Researcher: The target is bacterial endonuclease V: MNFPELHGWDLSATEAVALQRELAQRVDLTPRLGDCRILAGADISYNKFSTTLYATIVVIAWPSGDVLETQDVVAEQTFPYIPGLLSFRELPPFLTAFRRLQTVPDVVICDGQGIAHPRRFGVAAHLGMWLGIPTIGCGKSRLCGTFTPPDLPRGSTSPLMDHDQRIGTVVRTRTGINPLFVSPGHAVSHEQAVEVVLMASPKYRLPETTRLADHRVNLLRQQANAAAAESPAYPDADSSENLLNSDTPEAD

The starting minibinder is: MLSPEDREKARRALAQTRASVAIHLARSSSSKSESPPTLLQVFIDFLREYFGEDNVKDFVEEIKKE

In silico complex, binder last:
């Protein structure tokens, strides 16, 4: 894919926070998503305390679920792990993968937050600003905001609120199973984000894009560990799920 | 006040941040990297946003003394 350079990456943590506040004002929540026939999922994995990042983009045709394209990137971090700033660590390998992508997706579903973030600028918002296409955050855990649990049937929703501001939607994608935390990234409305996540999650709690990307990126990391021939220094790390994305107890 | 579970999550995140930053500084040619005290303040600002200022007040004072 082709997209312009949005900003430089040689940033202090203080400059990164300031950039989040600036870019968050430019996030577009209007319903710009049209036909939803090509979905992409993005996921990242790493061994705990390692600086090596494994990133995968999976592109599928919808509703068939056929995999159209995948792009894998293995890279060294260029920004440290800092809660609230995880996208500055994760986006460089994602953008490398998206630049290689031949199939342009209609929407990207990220395992992480969109505007349901303290500065309204989670990984899905940051990615959407770079790509200039619709993006949706679909997190397994609440990062911020408050909610009343939605009803148990699939399709039930509840607003995710920060004071009087709606920052996301808590969505029951599977009857009786823990809900997901859905927020717009860029170029989608709250209503479109919920509709896409429900559509993309016909059988399981998680969207098909999320499931496929998570599976592929973990295989990539496991293959890299095996090829090293030495024992890994750490057990398996959480993929993109850290303090920002996994602050609540849950069962999958 | 933070629950015991939330305190443990915050402690793990702080340890991971410090380790990741230390490796980054050792490898970086950039002058944009920040000192440990400044990074602690960025982390504290996140905790205030994440948990609420009143809820983290005692924990923040605790980690500042370290």
């Amino acid at each position: 894919m082709n997209f312009p350079e949005l900003h430089g990456w040689d940033l202090s943590a203080t400059e990164a926070v300031a950039l989040q506040r600036e870019l968050a004002q430019r996030v577009d929540l209007t319903p710009r998503l049209g036909d939803c026939r090509i979905l992409a999922g993005a996921d990242i994995s790493y061994n705990k305390f390692s600086t090596t990042l494994y990133a995968t983009i999976v592109v599928i045709a919808w509703p068939s679920g056929d995999v159209l394209e995948t792009q894998d990137v293995v890279a060294e971090q260029t920004f440290p792990y800092i809660p609230g700033l995880l996208s500055f660590r994760e986006l460089p390998p994602f953008l490398t993968a998206f630049r290689r992508l031949q199939t342009v997706p209609d929407v990207v579903i990220c395992d992480g937050q969109g505007i349901a973030h303290p500065r309204r600028f989670g990984v899905a918002a940051h990615l959407g600003m770079w790509l200039g296409i619709p993006t949706i955050g679909c997190g397994k855990s609440r990062l911020c905001g408050t909610f009343t649990p939605p009803d148990l049937p699939r399709g039930s929703t509840s607003p995710l609120m920060d004071h009087d501001q709606r920052i996301g939607t808590v969505v029951r994608t599977r009857t009786g199973i823990n809900p997901l935390f859905v927020s717009p990234g860029h170029a989608v409305s709250h209503e479109q984000a919920v509709e896409v996540v429900l559509m993309a999650s016909p059988k399981y709690r998680l969207p098909e894009t999320t499931r496929l990307a998570d599976h592929r990126v973990n295989l990539l990391r496991q293959q890299a560990n095996a090829a090293a021939a030495e024992s890994p220094a750490y057990p398996d790390a959480d993929s993109s799920e850290n303090l920002l994305n996994s602050d609540t107890p849950e069962a999958d | 006040m933070l629950s015991p579970e939330d305190r443990e999550k915050a402690r793990r995140a702080l340890a991971q941040t410090r380790a990741s930053v230390a490796i980054h500084l050792a490898r970086s040619s950039s002058s944009k990297s920040e000192s440990p005290p400044t990074l602690l303040q960025v982390f504290i600002d996140f905790l205030r946003e994440y948990f609420g200022e009143d809820n983290v007040k005692d924990f923040v004072e605790e980690i500042k003394k370290e």

How does it sit on the target?

Modeller: Every structure and binding outcome here is a computed prediction, not a measurement. The binder's first helix lies along target Phe49, Thr51 and the loop around Pro80 and Tyr81. Its second helix covers target Pro83 and reaches Arg119 and Leu143. The loop connecting these helices meets the target between Asp10 and Glu15.

Researcher: What does Phe46→Trp do, in the binder's second helix?

Modeller: The modelled interaction gets weaker. Phenylalanine rests against target Pro83, Gly84, Leu243 and Leu244, whereas tryptophan keeps only Pro83. Binder Glu49 also loses its salt bridges to target Arg21 and Arg119. The larger ring probably fits poorly and disturbs its neighbours. The starting design remains the baseline.

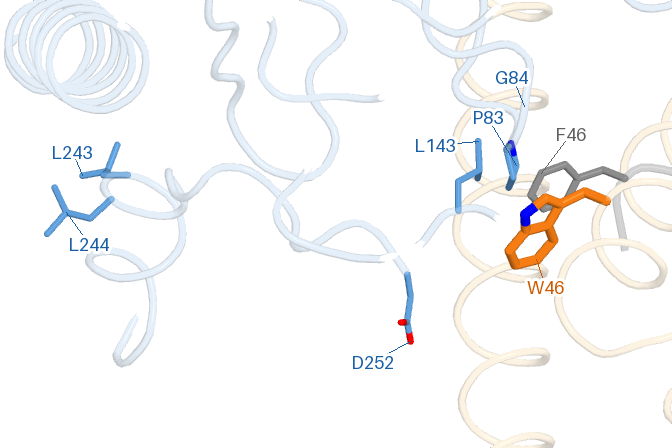
Phe46→Trp near target Pro83, Gly84, Leu243 and Leu244, with the old side chain gray, the new one orange and target residues blue. Throughout, dashed lines are the polar contacts of just the one model drawn; only those that persist from model to model count as bonds in the text.

Researcher: And Arg27→Ser, in the first helix?

Modeller: This weakens the modelled interaction. Arginine makes a hydrogen bond to target Thr51 and a salt bridge to Glu76. Serine, short and uncharged, only grazes Thr51, so the lost reach and charge are likely causes.

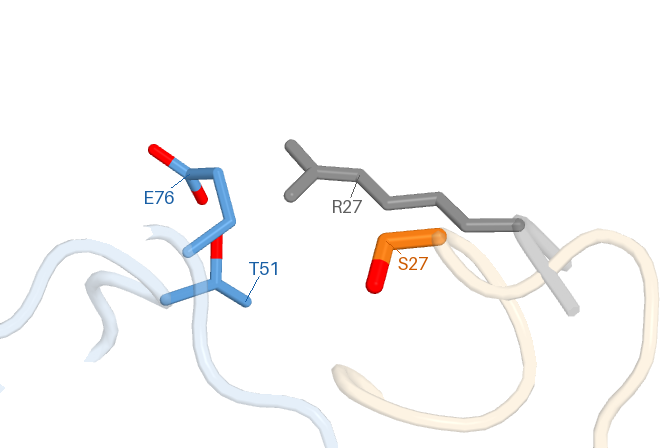
Arg27→Ser beside target Thr51 and Glu76.

Researcher: What about Gln16→Leu, in the same helix?

Modeller: The modelled interaction becomes much weaker. Glutamine lies against target Phe49 and Tyr81, but with leucine the binder cannot be placed reliably. The polar amide may matter, though there are no trustworthy new contacts to confirm that.

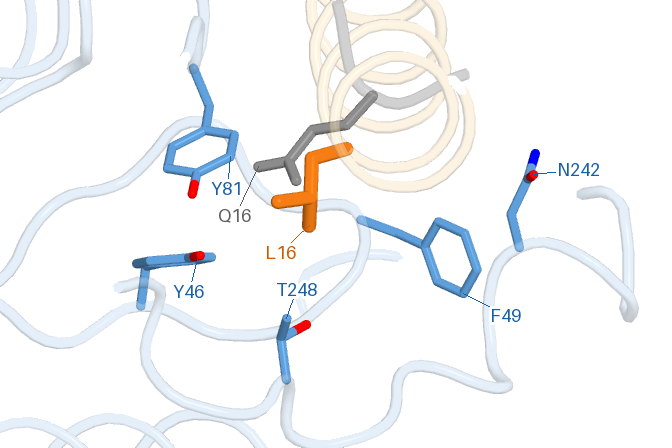
Gln16→Leu with target Tyr46, Phe49 and Tyr81.

Researcher: How does Ala13→His fare, also in the binder's first helix?

Modeller: Again the predicted interaction is far weaker. Alanine sits at the edge of contact with target Tyr81, Pro83 and Leu243, and the histidine design has no dependable bound arrangement. There may simply be no room for a ring.

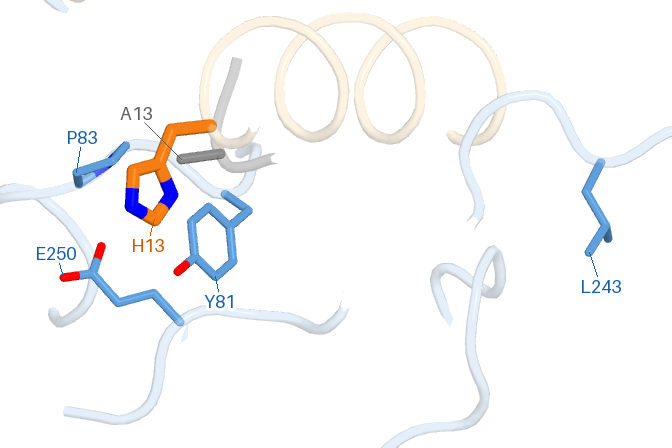
Binder Ala13→His with target Tyr81, Pro83 and Leu243.

Researcher: What happens with Leu39→Tyr, in the second helix?

Modeller: The modelled interaction gets stronger. Leucine only brushes target Ala13 and Ile82, while tyrosine settles against both and adds Pro80. A broad aromatic ring plausibly suits this nonpolar patch. This design becomes the baseline.

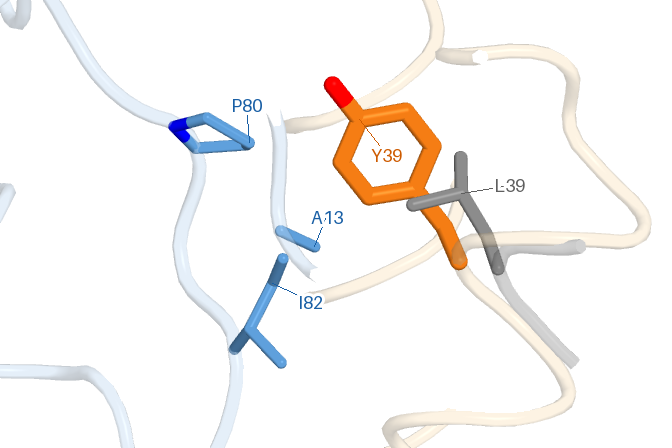
Leu39→Tyr among target Ala13, Pro80 and Ile82.

Researcher: On that baseline, what does Ile23→Lys do in the first helix?

Modeller: Predicted strength is about the same. Lysine keeps isoleucine's contact with target Thr51 and adds a hydrogen bond to the backbone of Phe49. The extra bond brings no evident benefit, and the replacement is not kept.

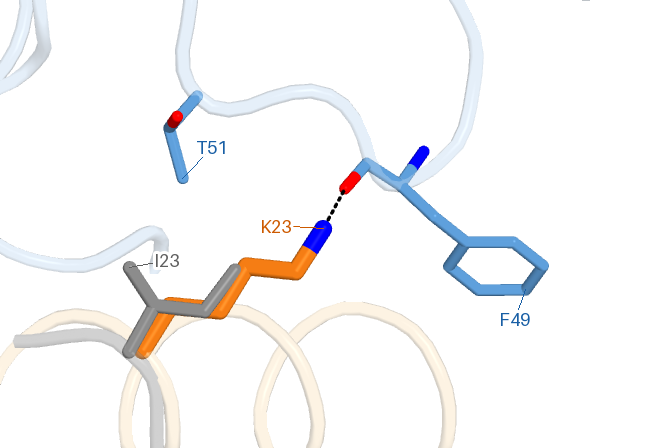
Ile23→Lys beside target Phe49 and Thr51.

Researcher: And Glu49→Val, in the binder's second helix?

Modeller: That makes the modelled interaction much weaker. Glutamate touches target Pro118 and pairs with Arg119, whereas valine has no charge and hardly reaches Pro118. Binder Thr17 also loses its hydrogen bond to the backbone of target Tyr81, so the damage may reflect a wider shift as well as the lost salt bridge.

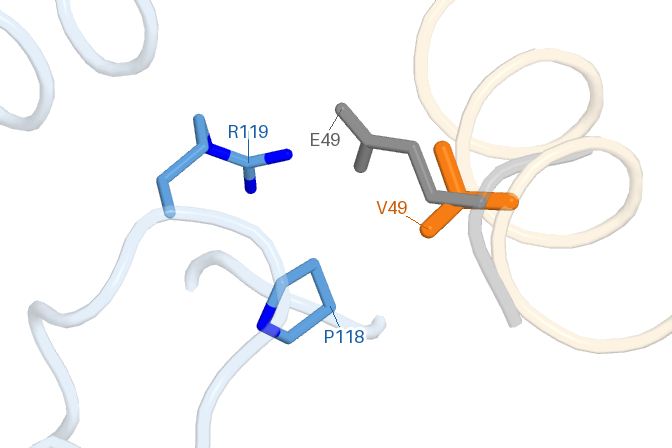
Glu49→Val beside target Pro118 and Arg119.

Researcher: What comes of His24→Tyr, in the first helix?

Modeller: The modelled interaction holds steady. Histidine contacts target Pro80, and tyrosine extends that to Thr78 and Phe79. Covering more of this loop yields no clear gain, so histidine stays.

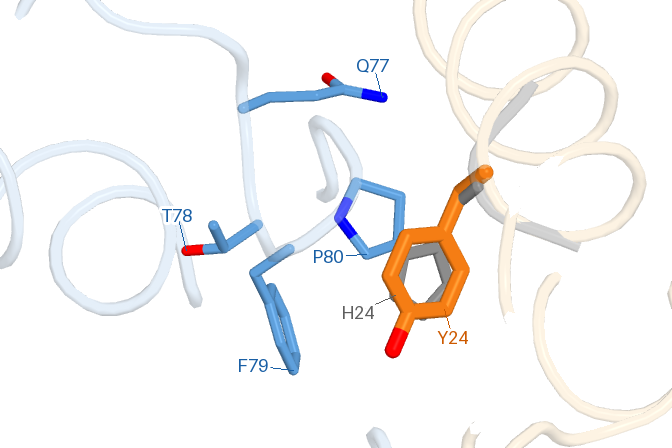
His24→Tyr along target Thr78, Phe79 and Pro80.

Researcher: How about Ala15→Glu, in that helix too?

Modeller: There is little change in predicted strength. Alanine touches target Phe49, while glutamate finds no lasting partner, suggesting that this small contact is dispensable. The baseline stands.

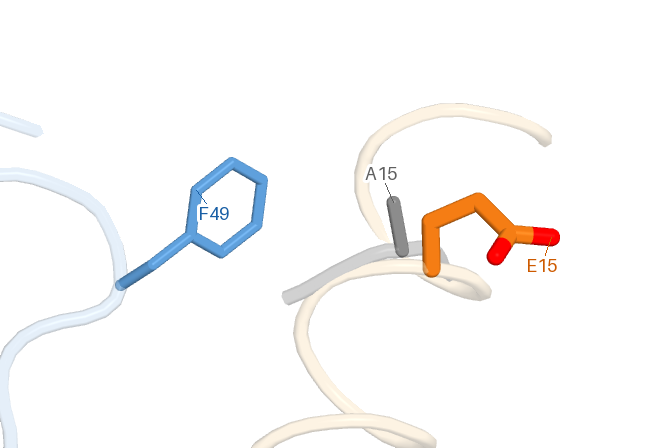
Binder Ala15→Glu near target Phe49.

Researcher: What does Tyr50→Phe do, in the second helix?

Modeller: It leaves the modelled interaction much as it was. Both rings lean on target Leu143, so the hydroxyl appears to contribute little. The replacement is not carried forward.

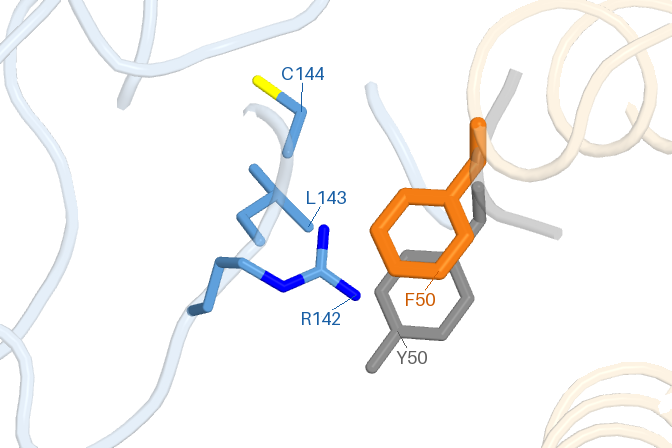
Tyr50→Phe near target Arg142, Leu143 and Cys144.

Researcher: And Phe43→Leu, in the same helix?

Modeller: Predicted binding is similar. Either side chain meets target Pro83, which seems content with a smaller hydrophobic partner. Binder Glu49 loses its salt bridge to target Arg119 here without evident cost, so that bridge alone probably does not explain the valine result. Phenylalanine stays.

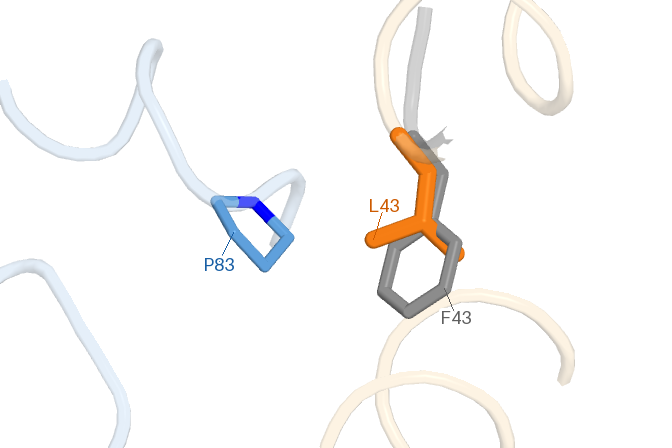
Phe43→Leu beside target Pro83.

Researcher: What about Glu34→Ala, in the binder's connecting loop?

Modeller: The modelled interaction is essentially unchanged. Glutamate rests on target Ser12, and alanine makes no persistent contact. This side chain seems to carry little of the interface, and the baseline is retained.

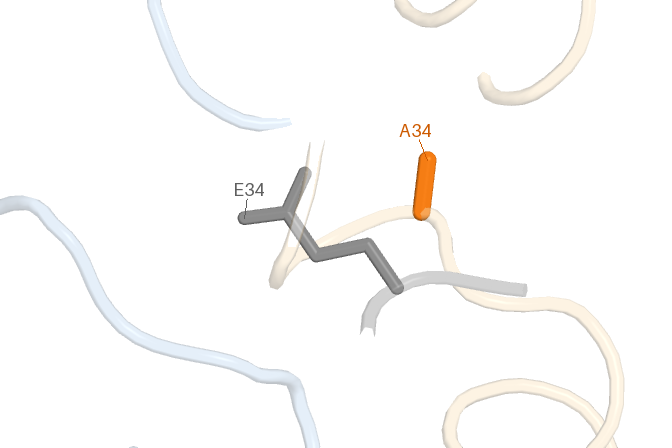
Glu34→Ala, with the old binder laid onto the new pose and no target residue close enough to draw.

Researcher: How does Asn55→Asp fare, in the third helix?

Modeller: It makes no appreciable difference to predicted strength. Neither residue has steady contact with the target, so the added charge presumably has nothing to pair with. Asparagine stays.

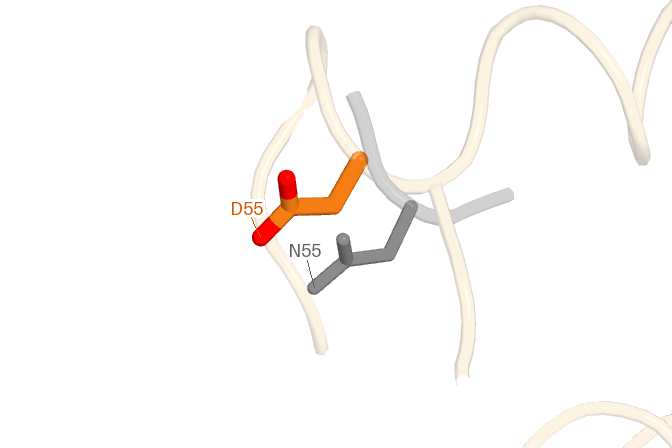
Asn55→Asp, with no target residue close enough to draw.

Researcher: What happens with Ile23→Ser, in the first helix?

Modeller: The modelled interaction stays about level. Serine gives up isoleucine's packing against target Thr51 and only skims it and Gln77. That packing looks optional, but the baseline keeps isoleucine.

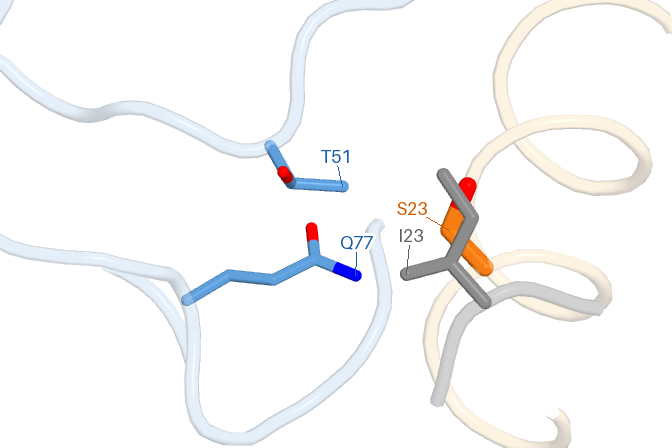
Ile23→Ser near target Thr51 and Gln77.

Researcher: And Tyr39→Phe, in the second helix?

Modeller: Predicted strength is comparable, and tyrosine stays. Phenylalanine loses the contact with target Pro80 and only brushes Ala13 and Ile82, much as leucine does. The outcomes suggest that the ring matters more than the hydroxyl, but the contacts do not explain why.

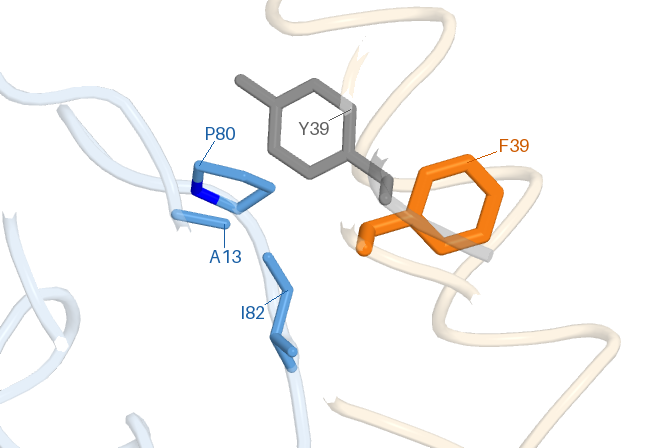
Tyr39→Phe among target Ala13, Pro80 and Ile82.

Researcher: What does Ile23→Met do, back in the first helix?

Modeller: The modelled interaction hardly moves. Flexible methionine reaches target Phe49 as well as Thr51, but is not adopted. With lysine, serine and methionine all matching isoleucine, this position appears broadly tolerant.

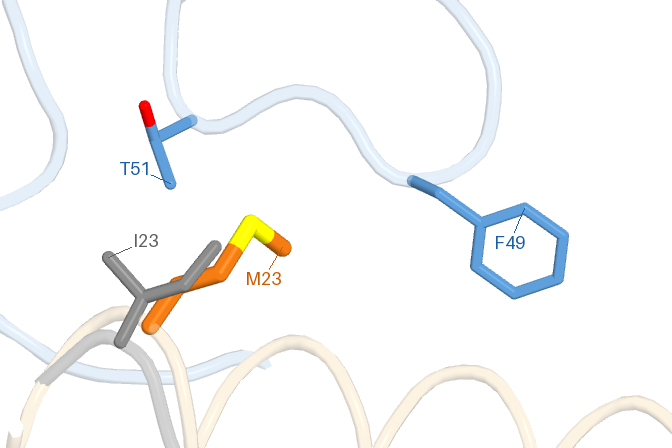
Ile23→Met beside target Phe49 and Thr51.

Researcher: How about Lys32→Tyr, in the connecting loop?

Modeller: Predicted binding remains about the same. Lysine lies against target Asp10 and forms a salt bridge with target Glu15, while tyrosine merely grazes Asp10, Leu11 and Ser12. A charge pair on a loop may be worth little when water competes for it. Lysine stays.

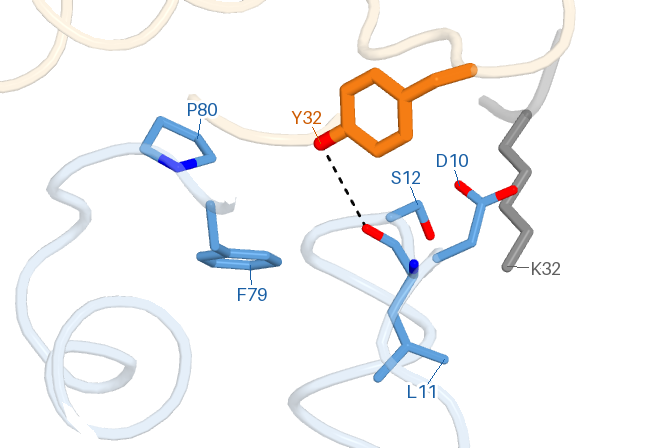
Lys32→Tyr near target Asp10, Leu11 and Ser12, with the old binder laid onto the new pose.

Researcher: And Tyr50→Leu, in the second helix?

Modeller: The modelled interaction gets stronger, and this design becomes the baseline. Tyrosine contacts target Leu143, whereas leucine nestles among Pro118, Leu143 and Leu244. Binder Glu49 also regains a salt bridge to target Arg21. Since phenylalanine brings no gain, leucine's compact, branched shape is a likelier cause than removal of the hydroxyl.

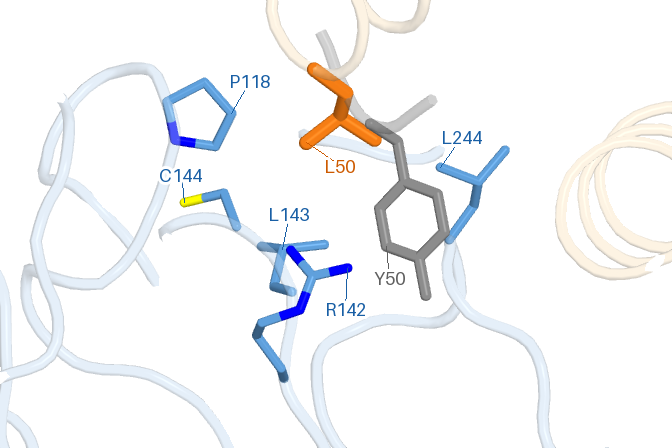
Tyr50→Leu among target Pro118, Leu143 and Leu244.

Researcher: Which design is best overall?

Modeller: The one combining Leu39→Tyr and Tyr50→Leu: MLSPEDREKARRALAQTRASVAIHLARSSSSKSESPPTYLQVFIDFLRELFGEDNVKDFVEEIKKE

Its modelled interaction is much stronger than the starting design's, and its interface is predicted with confidence.

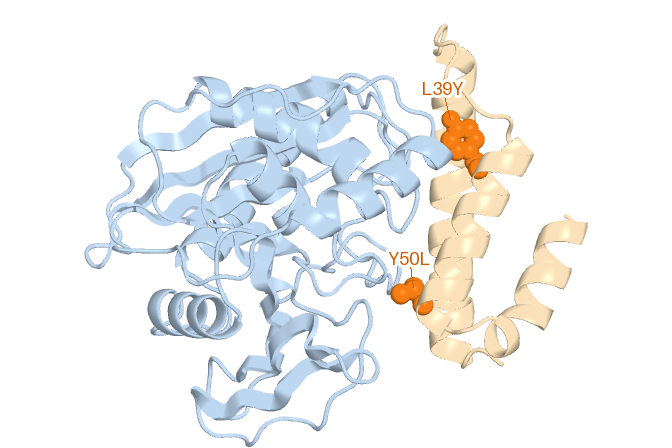
The final complex, with the target pale blue, the binder pale orange and the side chains from Leu39→Tyr and Tyr50→Leu as orange spheres.

Researcher: So what does this target want from a binder?

Modeller: On the binder's first helix, the predictions favor a small alanine at 13, glutamine at 16 against target Phe49 and Tyr81, and a long, positive arginine at 27 facing target Glu76. Binder Thr17 and Ser20 hydrogen bond to the backbone of target Tyr81, though no replacement tests them.

On the second helix, they favor an aromatic ring at 39, phenylalanine at 46 over target Pro83 and Gly84, glutamate at 49 near target Arg21 and Arg119, and leucine at 50 in the nonpolar patch around target Leu143.

Binder positions 15, 23, 24, 32, 34, 43 and 55 tolerate the replacements tried without improving. The predictions argue against added bulk at 13 or 46, hydrophobic replacements at 16 or 49, and a short neutral residue at 27, although each warning rests on a single replacement.